Mutations in a minibinder against an SMI1/KNR4 family protein

The target is an SMI1/KNR4 family protein from Pasteurellaceae.

Target sequence: MQTKFNLYPKEQLPKNFKFPQSYIDLSSNMEKINELEYFPWWFEDPDYENSEIEDSVYLYSKAIEKLTGVADLISFARDGDWAACFKLTDYSGNPRVYVHDLGNEANKYECKDFDEWLAEEIKRAKEH

Starting binder sequence: HYRYSYNSPDARELRAAIVRSKRLSEEGDKAEVERILEPFLAKFQALGDEYLAVLTKVVLVAYA

In silico complex, binder last:
């Protein structure tokens, strides 16, 4: 069972971009997620060099602009074809979340921030 | 969950092609990566297999 995940390397991020603190906290301790019977989103494996490409969140980031037409997104979690993303030009320290279905560009939505996205996805997982 | 369709014979063939493509990409042979993967993309688009089509597109972007 995965207990932590990798943050996107800082040297590859814009200088002023900051992950939300709650995302950073989750990256070091996924207990909140691991207590659920069901949670469909997965985050980047800390040992991703041994992971299959189909399981990598970061490789999907490379394709997002080509598949959606939206620049500057990085995915931080995946659920099949769905990618939950931050926008690298959001310097607020609590960036808006953009969720895209990479198989159907019409299927997309936003959350105010990571906490809203996570709370909604935990709620949906409990109602499963 | 799309992972169930990933275990099909088509998914296994794609996975083998992905492994070859990773090595080719590391060797700089991006043209061969395209040659190997483009037929898979065309196939999955024609079949309406959204998951395998998206995965193939992602690998093409990453390796080619």
């Amino acid at each position: 069972m995965q207990t932590k995940f990798n943050l996107y390397p800082k040297e590859q991020l814009p200088k002023n971009f900051k992950f939300p603190q709650s995302y950073i906290d989750l990256s070091s301790n996924m207990e909140k997620i691991n207590e659920l019977e069901y949670f469909p989103w997965w985050f980047e494996d800390p040992d991703y060099e041994n992971s299959e490409i189909e399981d990598s969140v970061y490789l999907y980031s490379k394709a997002i602009e080509k598949l959606t037409g939206v620049a500057d997104l990085i995915s931080f979690a995946r659920d099949g074809d769905w990618a939950a993303c931050f926008k690298l030009t959001d310097y607020s320290g609590n960036p808006r979340v953009y969720v895209h279905d990479l198989g159907n560009e019409a299927n997309k939505y936003e959350c105010k921030d990571f906490d809203e996205w996570l709370a909604e996805e935990i709620k949906r997982a409990k109602e499963h | 969950h799309y992972r169930y369709s990933y275990n099909s014979p088509d998914a296994r063939e794609l996975r083998a092609a992905i492994v070859r493509s990773k090595r080719l990409s590391e060797e700089g042979d991006k043209a061969e990566v395209e040659r190997i993967l483009e037929p898979f993309l065309a196939k999955f688009q024609a079949l309406g297999d959204e998951y395998l089509a998206v995965l193939t597109k992602v690998v093409l972007v990453a390796y080619a």

Every structure and outcome described here is predicted, and none is measured.

1. Glu50→Asp/Val58→Arg alters binder helix 3, where Glu50 lies against target Gly103, near the like charges of Asp81 and Asp101, and Val58 rests on target Tyr60 and Ala63. According to the prediction, this design binds worse than the starting incumbent. No reliable binding mode emerges, possibly because the long, charged arginine suits the nonpolar patch poorly.

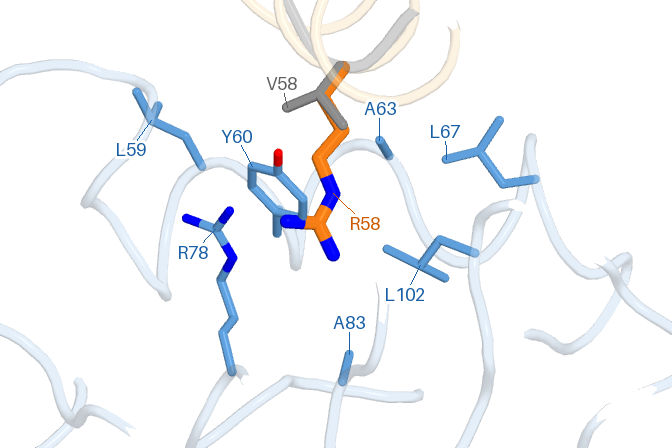
Val58→Arg, overlaid on the incumbent's pose near target Tyr60 and Ala63, with the old side chain gray, the new one orange and target residues blue. Here and below, any dashes link polar atoms that lie close in one sampled model; some don't hold up in repeat predictions, and the text doesn't count them.

2. Tyr51→Lys/Ala62→Trp replaces helix 3 residues that touch target Gly80 and Lys62, respectively. The predicted verdict is a roughly equivalent binder, and the incumbent stays. Lys51 only grazes target Asp81, while Trp62 meets target Ile53, Leu59 and Lys62 and hydrogen-bonds to the Leu59 backbone. The binder shifts, bringing its Tyr4 against target Glu54 and Gly80 and its Arg15 into a salt bridge with Glu52. Gains and losses may cancel.

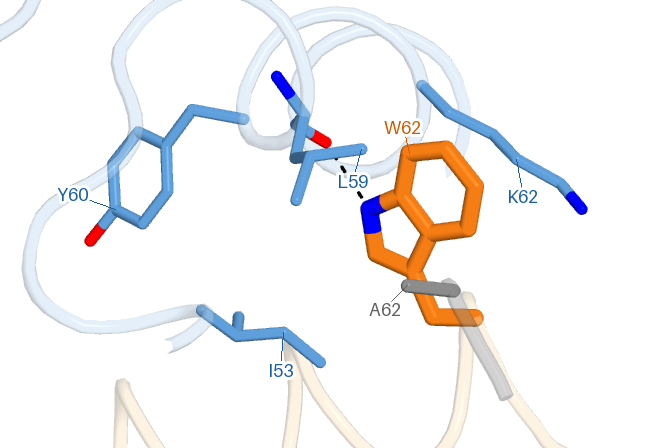
Ala62→Trp beside target Ile53, Leu59, Tyr60 and Lys62.

3. Glu50→His/Val54→Tyr changes the acid near target Asp81 and the helix 3 valine seated on target Asp81 and Leu102. This design is predicted to bind more weakly than the incumbent. Its placement is uncertain, but crowding by tyrosine could outweigh any relief of charge repulsion.

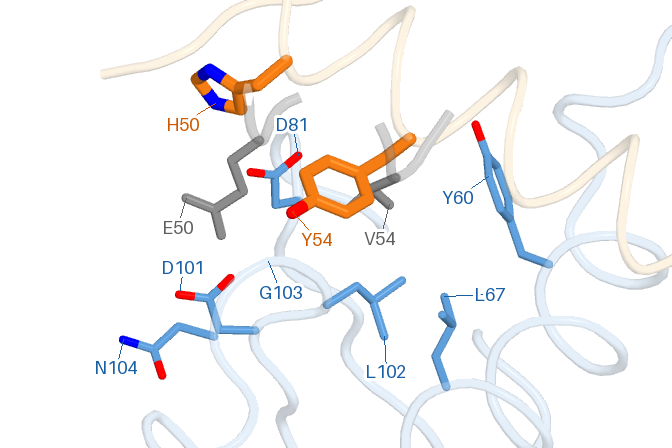
Glu50→His/Val54→Tyr near target Asp81, Asp101 and Leu102.

4. Val58→Arg/Val61→Arg replaces two valines that share target Ala63, the first also touching Tyr60 and the second Lys66. The prediction has it binding worse than the incumbent. No dependable complex results; the arginines may sacrifice nonpolar contact while bringing positive charge near target Lys66.

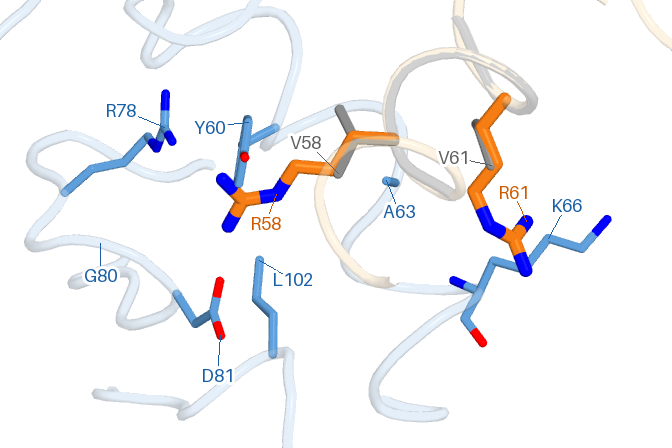
Val58→Arg/Val61→Arg, overlaid on the incumbent's pose near target Tyr60, Ala63 and Lys66.

5. Tyr6→Asn/Leu55→Trp changes a loop residue and a helix 3 residue that both lean on target Glu54. The computed verdict is an impaired binder. The new contacts are unresolved, and either the lost tyrosine ring or the added bulk at position 55 could be responsible.

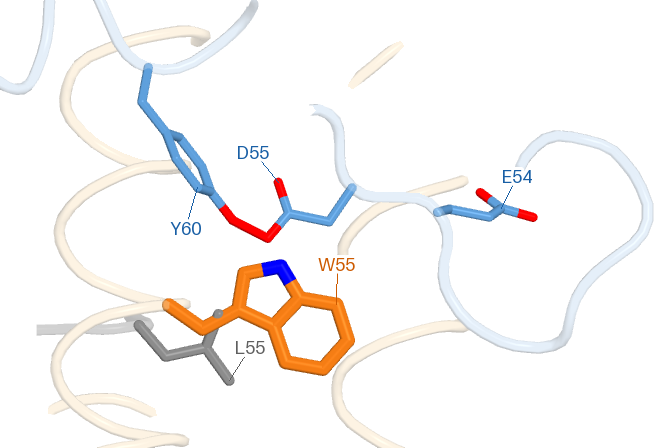
Leu55→Trp beside target Glu54, Asp55 and Tyr60.

6. Glu38→Asp/Val54→Ala shortens a helix 2 residue with no persistent target contact and the valine on target Asp81 and Leu102. Binding is expected to be weaker than the incumbent's. The design finds no clear position, perhaps because alanine leaves the space beside Leu102 underfilled.

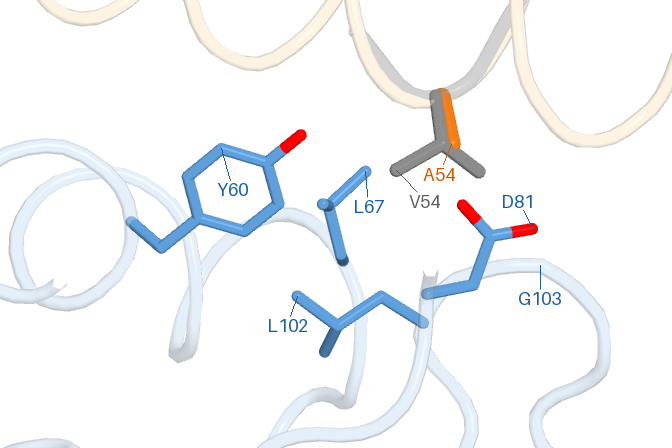
Val54→Ala, overlaid on the incumbent's pose near target Asp81 and Leu102.

7. Arg3→Tyr/Val54→Ile replaces the loop arginine lying on target Trp42 and enlarges the valine beside target Leu102. According to the prediction, it binds worse than the incumbent. Without a trustworthy complex, the loss of a cation suited to this acidic target cannot be distinguished from crowding by isoleucine.

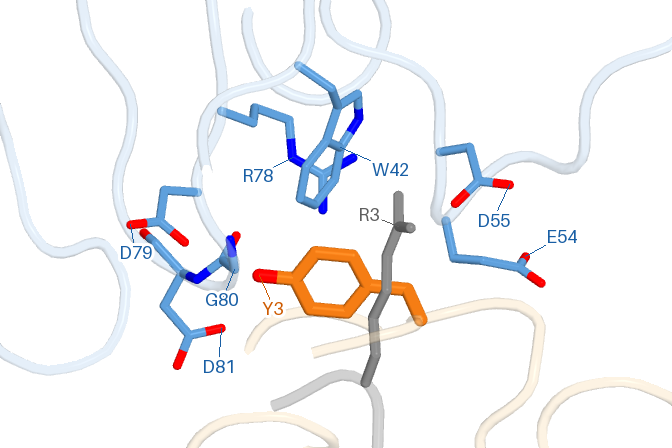
Arg3→Tyr, overlaid on the incumbent's pose near target Trp42, Glu54 and Asp55.

8. Arg3→Ile/Tyr6→Arg changes the binder loop where it touches target Trp42 and Glu54, respectively. The predicted verdict is an impaired binder. Its orientation is unsettled although helix 3 is unchanged, suggesting that the loop also matters.

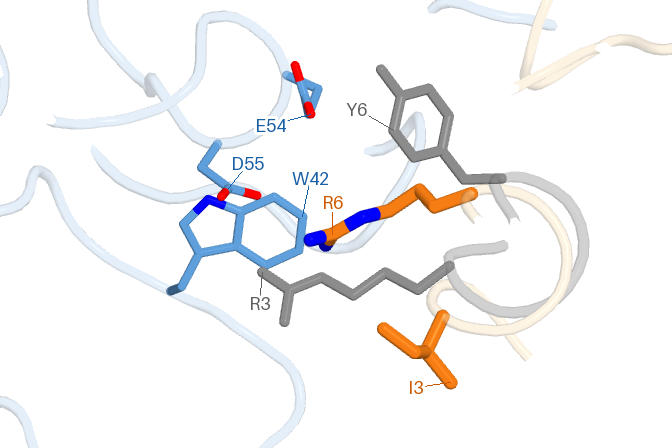
Arg3→Ile/Tyr6→Arg, overlaid on the incumbent's pose near target Trp42, Glu54 and Asp55.

9. Val54→Trp/Val61→Trp replaces one valine on target Asp81 and Leu102 and another on target Ala63 and Lys66. This design is expected to bind more weakly than the incumbent. Its contacts cannot be assigned, but the large rings may hold helix 3 away from the target.

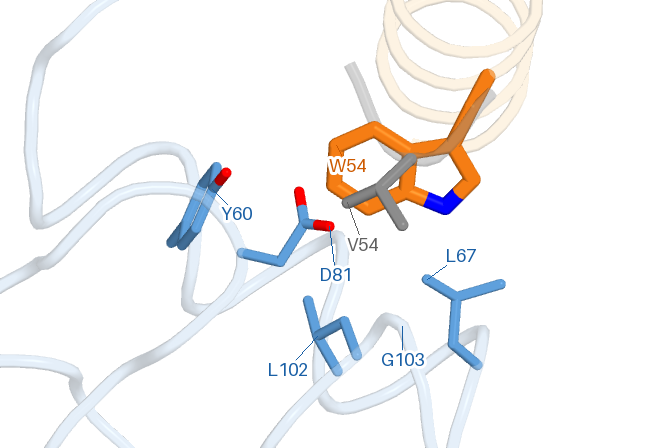
Val54→Trp among target Tyr60, Leu67, Asp81 and Leu102.

10. Arg15→Tyr/Val54→Met changes the helix 1 arginine salt-bridged to target Glu54 and the valine beside target Leu102. The prediction places its binding below the incumbent's. No convincing arrangement appears; tyrosine cannot keep the salt bridge, and flexible methionine may fit less snugly than valine.

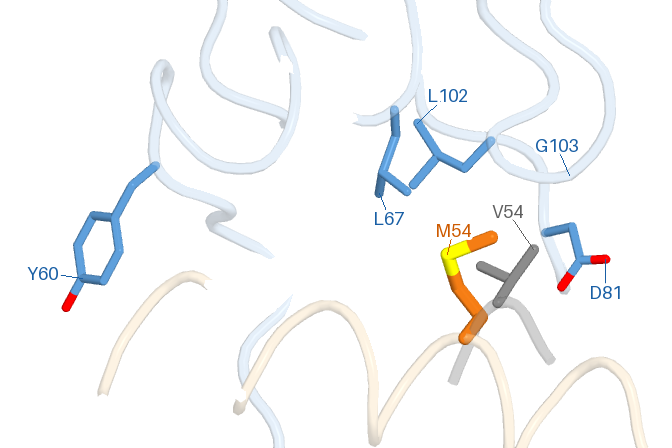
Val54→Met among target Tyr60, Leu67, Asp81 and Leu102.

11. Arg3→Lys/Val54→Asn exchanges the cation on target Trp42 and makes the residue beside target Leu102 polar. The computed verdict is an impaired binder. The geometry is again uncertain. Asparagine may be costly to bury, and lysine may cover the tryptophan less well than arginine's flat end.

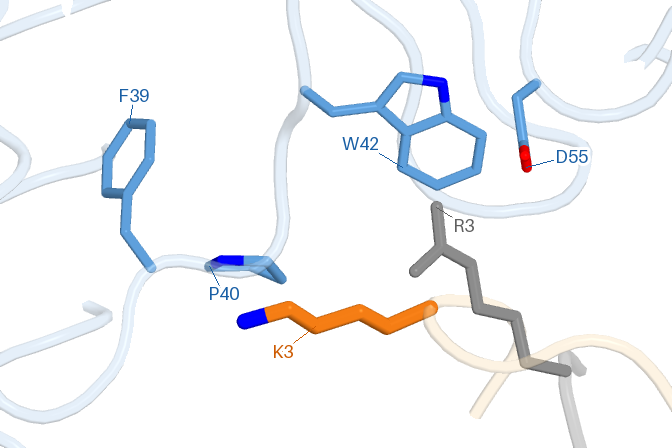
Arg3→Lys, overlaid on the incumbent's pose near target Pro40, Trp42 and Asp55.

12. Arg15→His/Leu55→Met changes two partners of target Glu54, one salt-bridged to it and one resting against it. This design is predicted to bind more strongly than the incumbent, which it replaces. His15 hydrogen-bonds to Glu54 and touches target Glu52, while Met55 stays against Glu54. The wider contact with this acidic stretch may help, but neither mutation is tested alone.

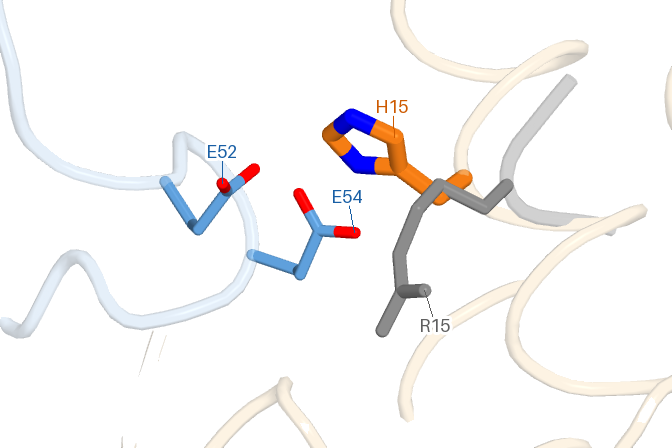
Arg15→His beside target Glu52 and Glu54.

13. Glu50→Ser removes the binder carboxylate near target Asp81. According to the prediction, this design binds better than the incumbent, and the mutation is carried forward. Ser50 hydrogen-bonds to Asp81. The gain belongs to this single mutation and probably comes from exchanging charge repulsion for a favorable polar contact.

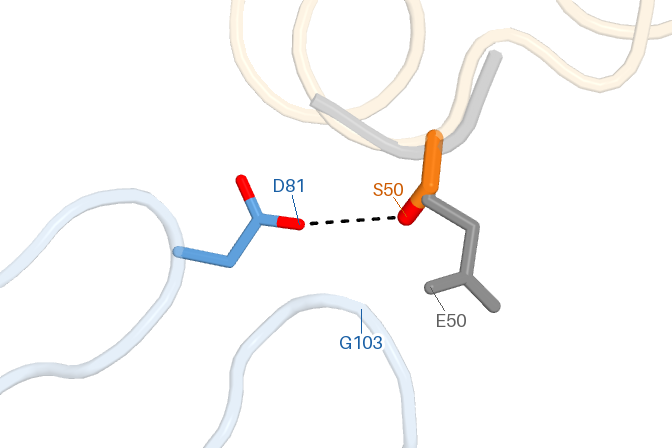
Glu50→Ser beside target Asp81 and Gly103.

14. Tyr2→Phe/Ala62→Val changes a loop residue without lasting target contact and an alanine that only brushes target Leu59 and Lys62. The predicted verdict is an improved binder, which becomes the incumbent. Phe2 still makes no consistent contact, whereas Val62 settles against target Ile53 and Lys62. Fuller nonpolar packing is the likely reason, although a contribution from Phe2 cannot be excluded.

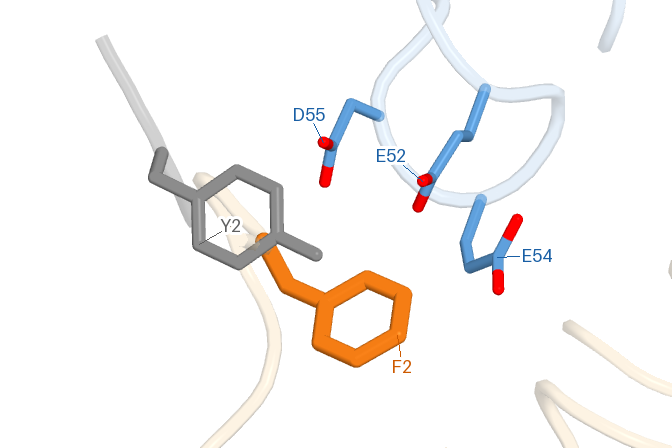
Tyr2→Phe, with the previous binder overlaid on the new pose, near target Glu52, Glu54 and Asp55.

15. Ser8→Thr/Met55→Leu alters a loop serine with no regular target partner and the methionine on target Glu54. Binding is expected to be about on par with the incumbent, so neither mutation is kept. Thr8 remains unengaged, Leu55 touches target Glu54 and Tyr60, and binder Ile18 meets target Ile53. These added contacts bring no evident benefit.

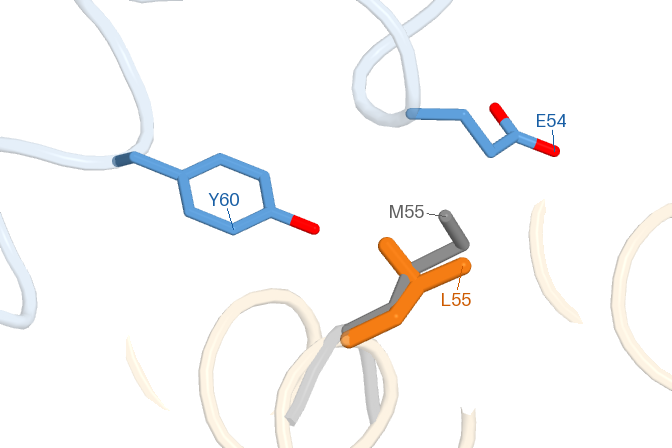
Met55→Leu beside target Glu54 and Tyr60.

16. Val54→Trp/Val59→Trp enlarges the valine on target Asp81 and Leu102 and the one on target Ile53. According to the prediction, it binds far worse than the incumbent. It has no well-defined seat on the target, plausibly because two bulky rings overfill a closely fitted helix face.

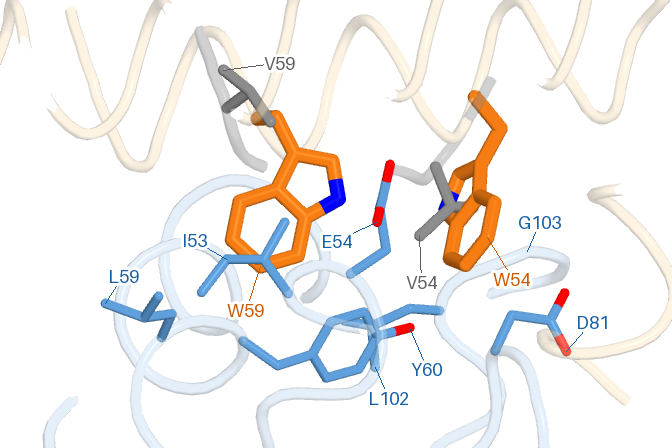
Val54→Trp/Val59→Trp near target Ile53, Tyr60, Asp81 and Leu102.

17. His15→Arg/Met55→Leu restores two starting residues, replacing the histidine that contacts target Glu52 and Glu54 and the methionine on Glu54. The computed verdict is an improved binder, and both mutations are kept. Arg15 regains its salt bridge to Glu54, and Leu55 touches target Glu54 and Tyr60. Elsewhere in the binder, Phe2 reaches target Gly80, Tyr51 hydrogen-bonds to Glu54, and Arg3 moves its salt bridge from target Asp45 to Asp55. Binder Ile18 and Val62 lose contact with Glu54 and Lys62, respectively. Design 15 hints that Arg15 matters more than Leu55, without isolating it. Because the opposite exchange is favored in design 12, the preference probably depends on the intervening mutations.

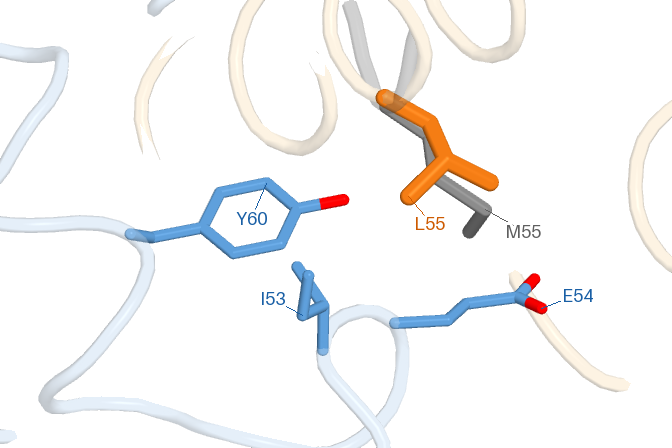
Met55→Leu beside target Ile53, Glu54 and Tyr60.

Design 17 is the best overall, with a confidently modelled interface and far better predicted binding than the start. Its net change is Tyr2→Phe/Glu50→Ser/Ala62→Val.

Final binder sequence: HFRYSYNSPDARELRAAIVRSKRLSEEGDKAEVERILEPFLAKFQALGDSYLAVLTKVVLVVYA

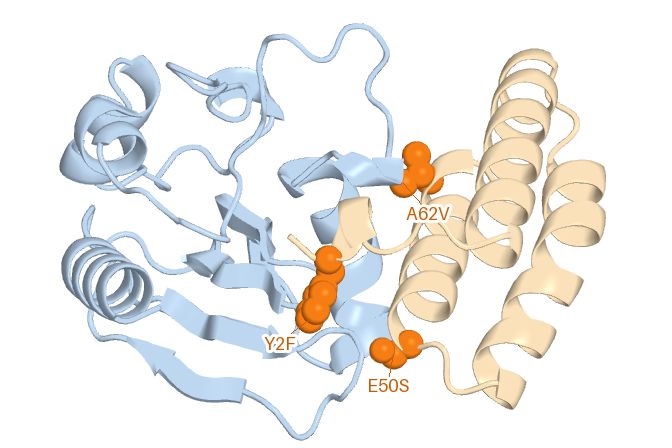
The final complex, with the target pale blue, the binder pale orange and the side chains that differ from the start as orange spheres.

The predictions favor a helix 3 face of modestly sized nonpolar side chains. Binder Val54 sits among target Tyr60, Leu67, Asp81 and Leu102, and binder Leu55 covers target Glu54 and Tyr60. Binder valines 58, 59, 61 and 62 together cover target Ile53, Tyr60, Lys62, Ala63 and Lys66. Around this core, the target's acids favor cations and hydrogen-bond donors: binder Arg3 for Asp55, Arg15 and Tyr51 for Glu54, and a small, neutral Ser50 for Asp81.

The predictions disfavor an acid at binder position 50, arginine at 58 or 61, and tryptophan at 54, 55, 59 or 61. Every design that replaces Arg3 or Val54 also fares worse. Only Glu50→Ser is tested alone, so the other preferences are inferences from paired mutations.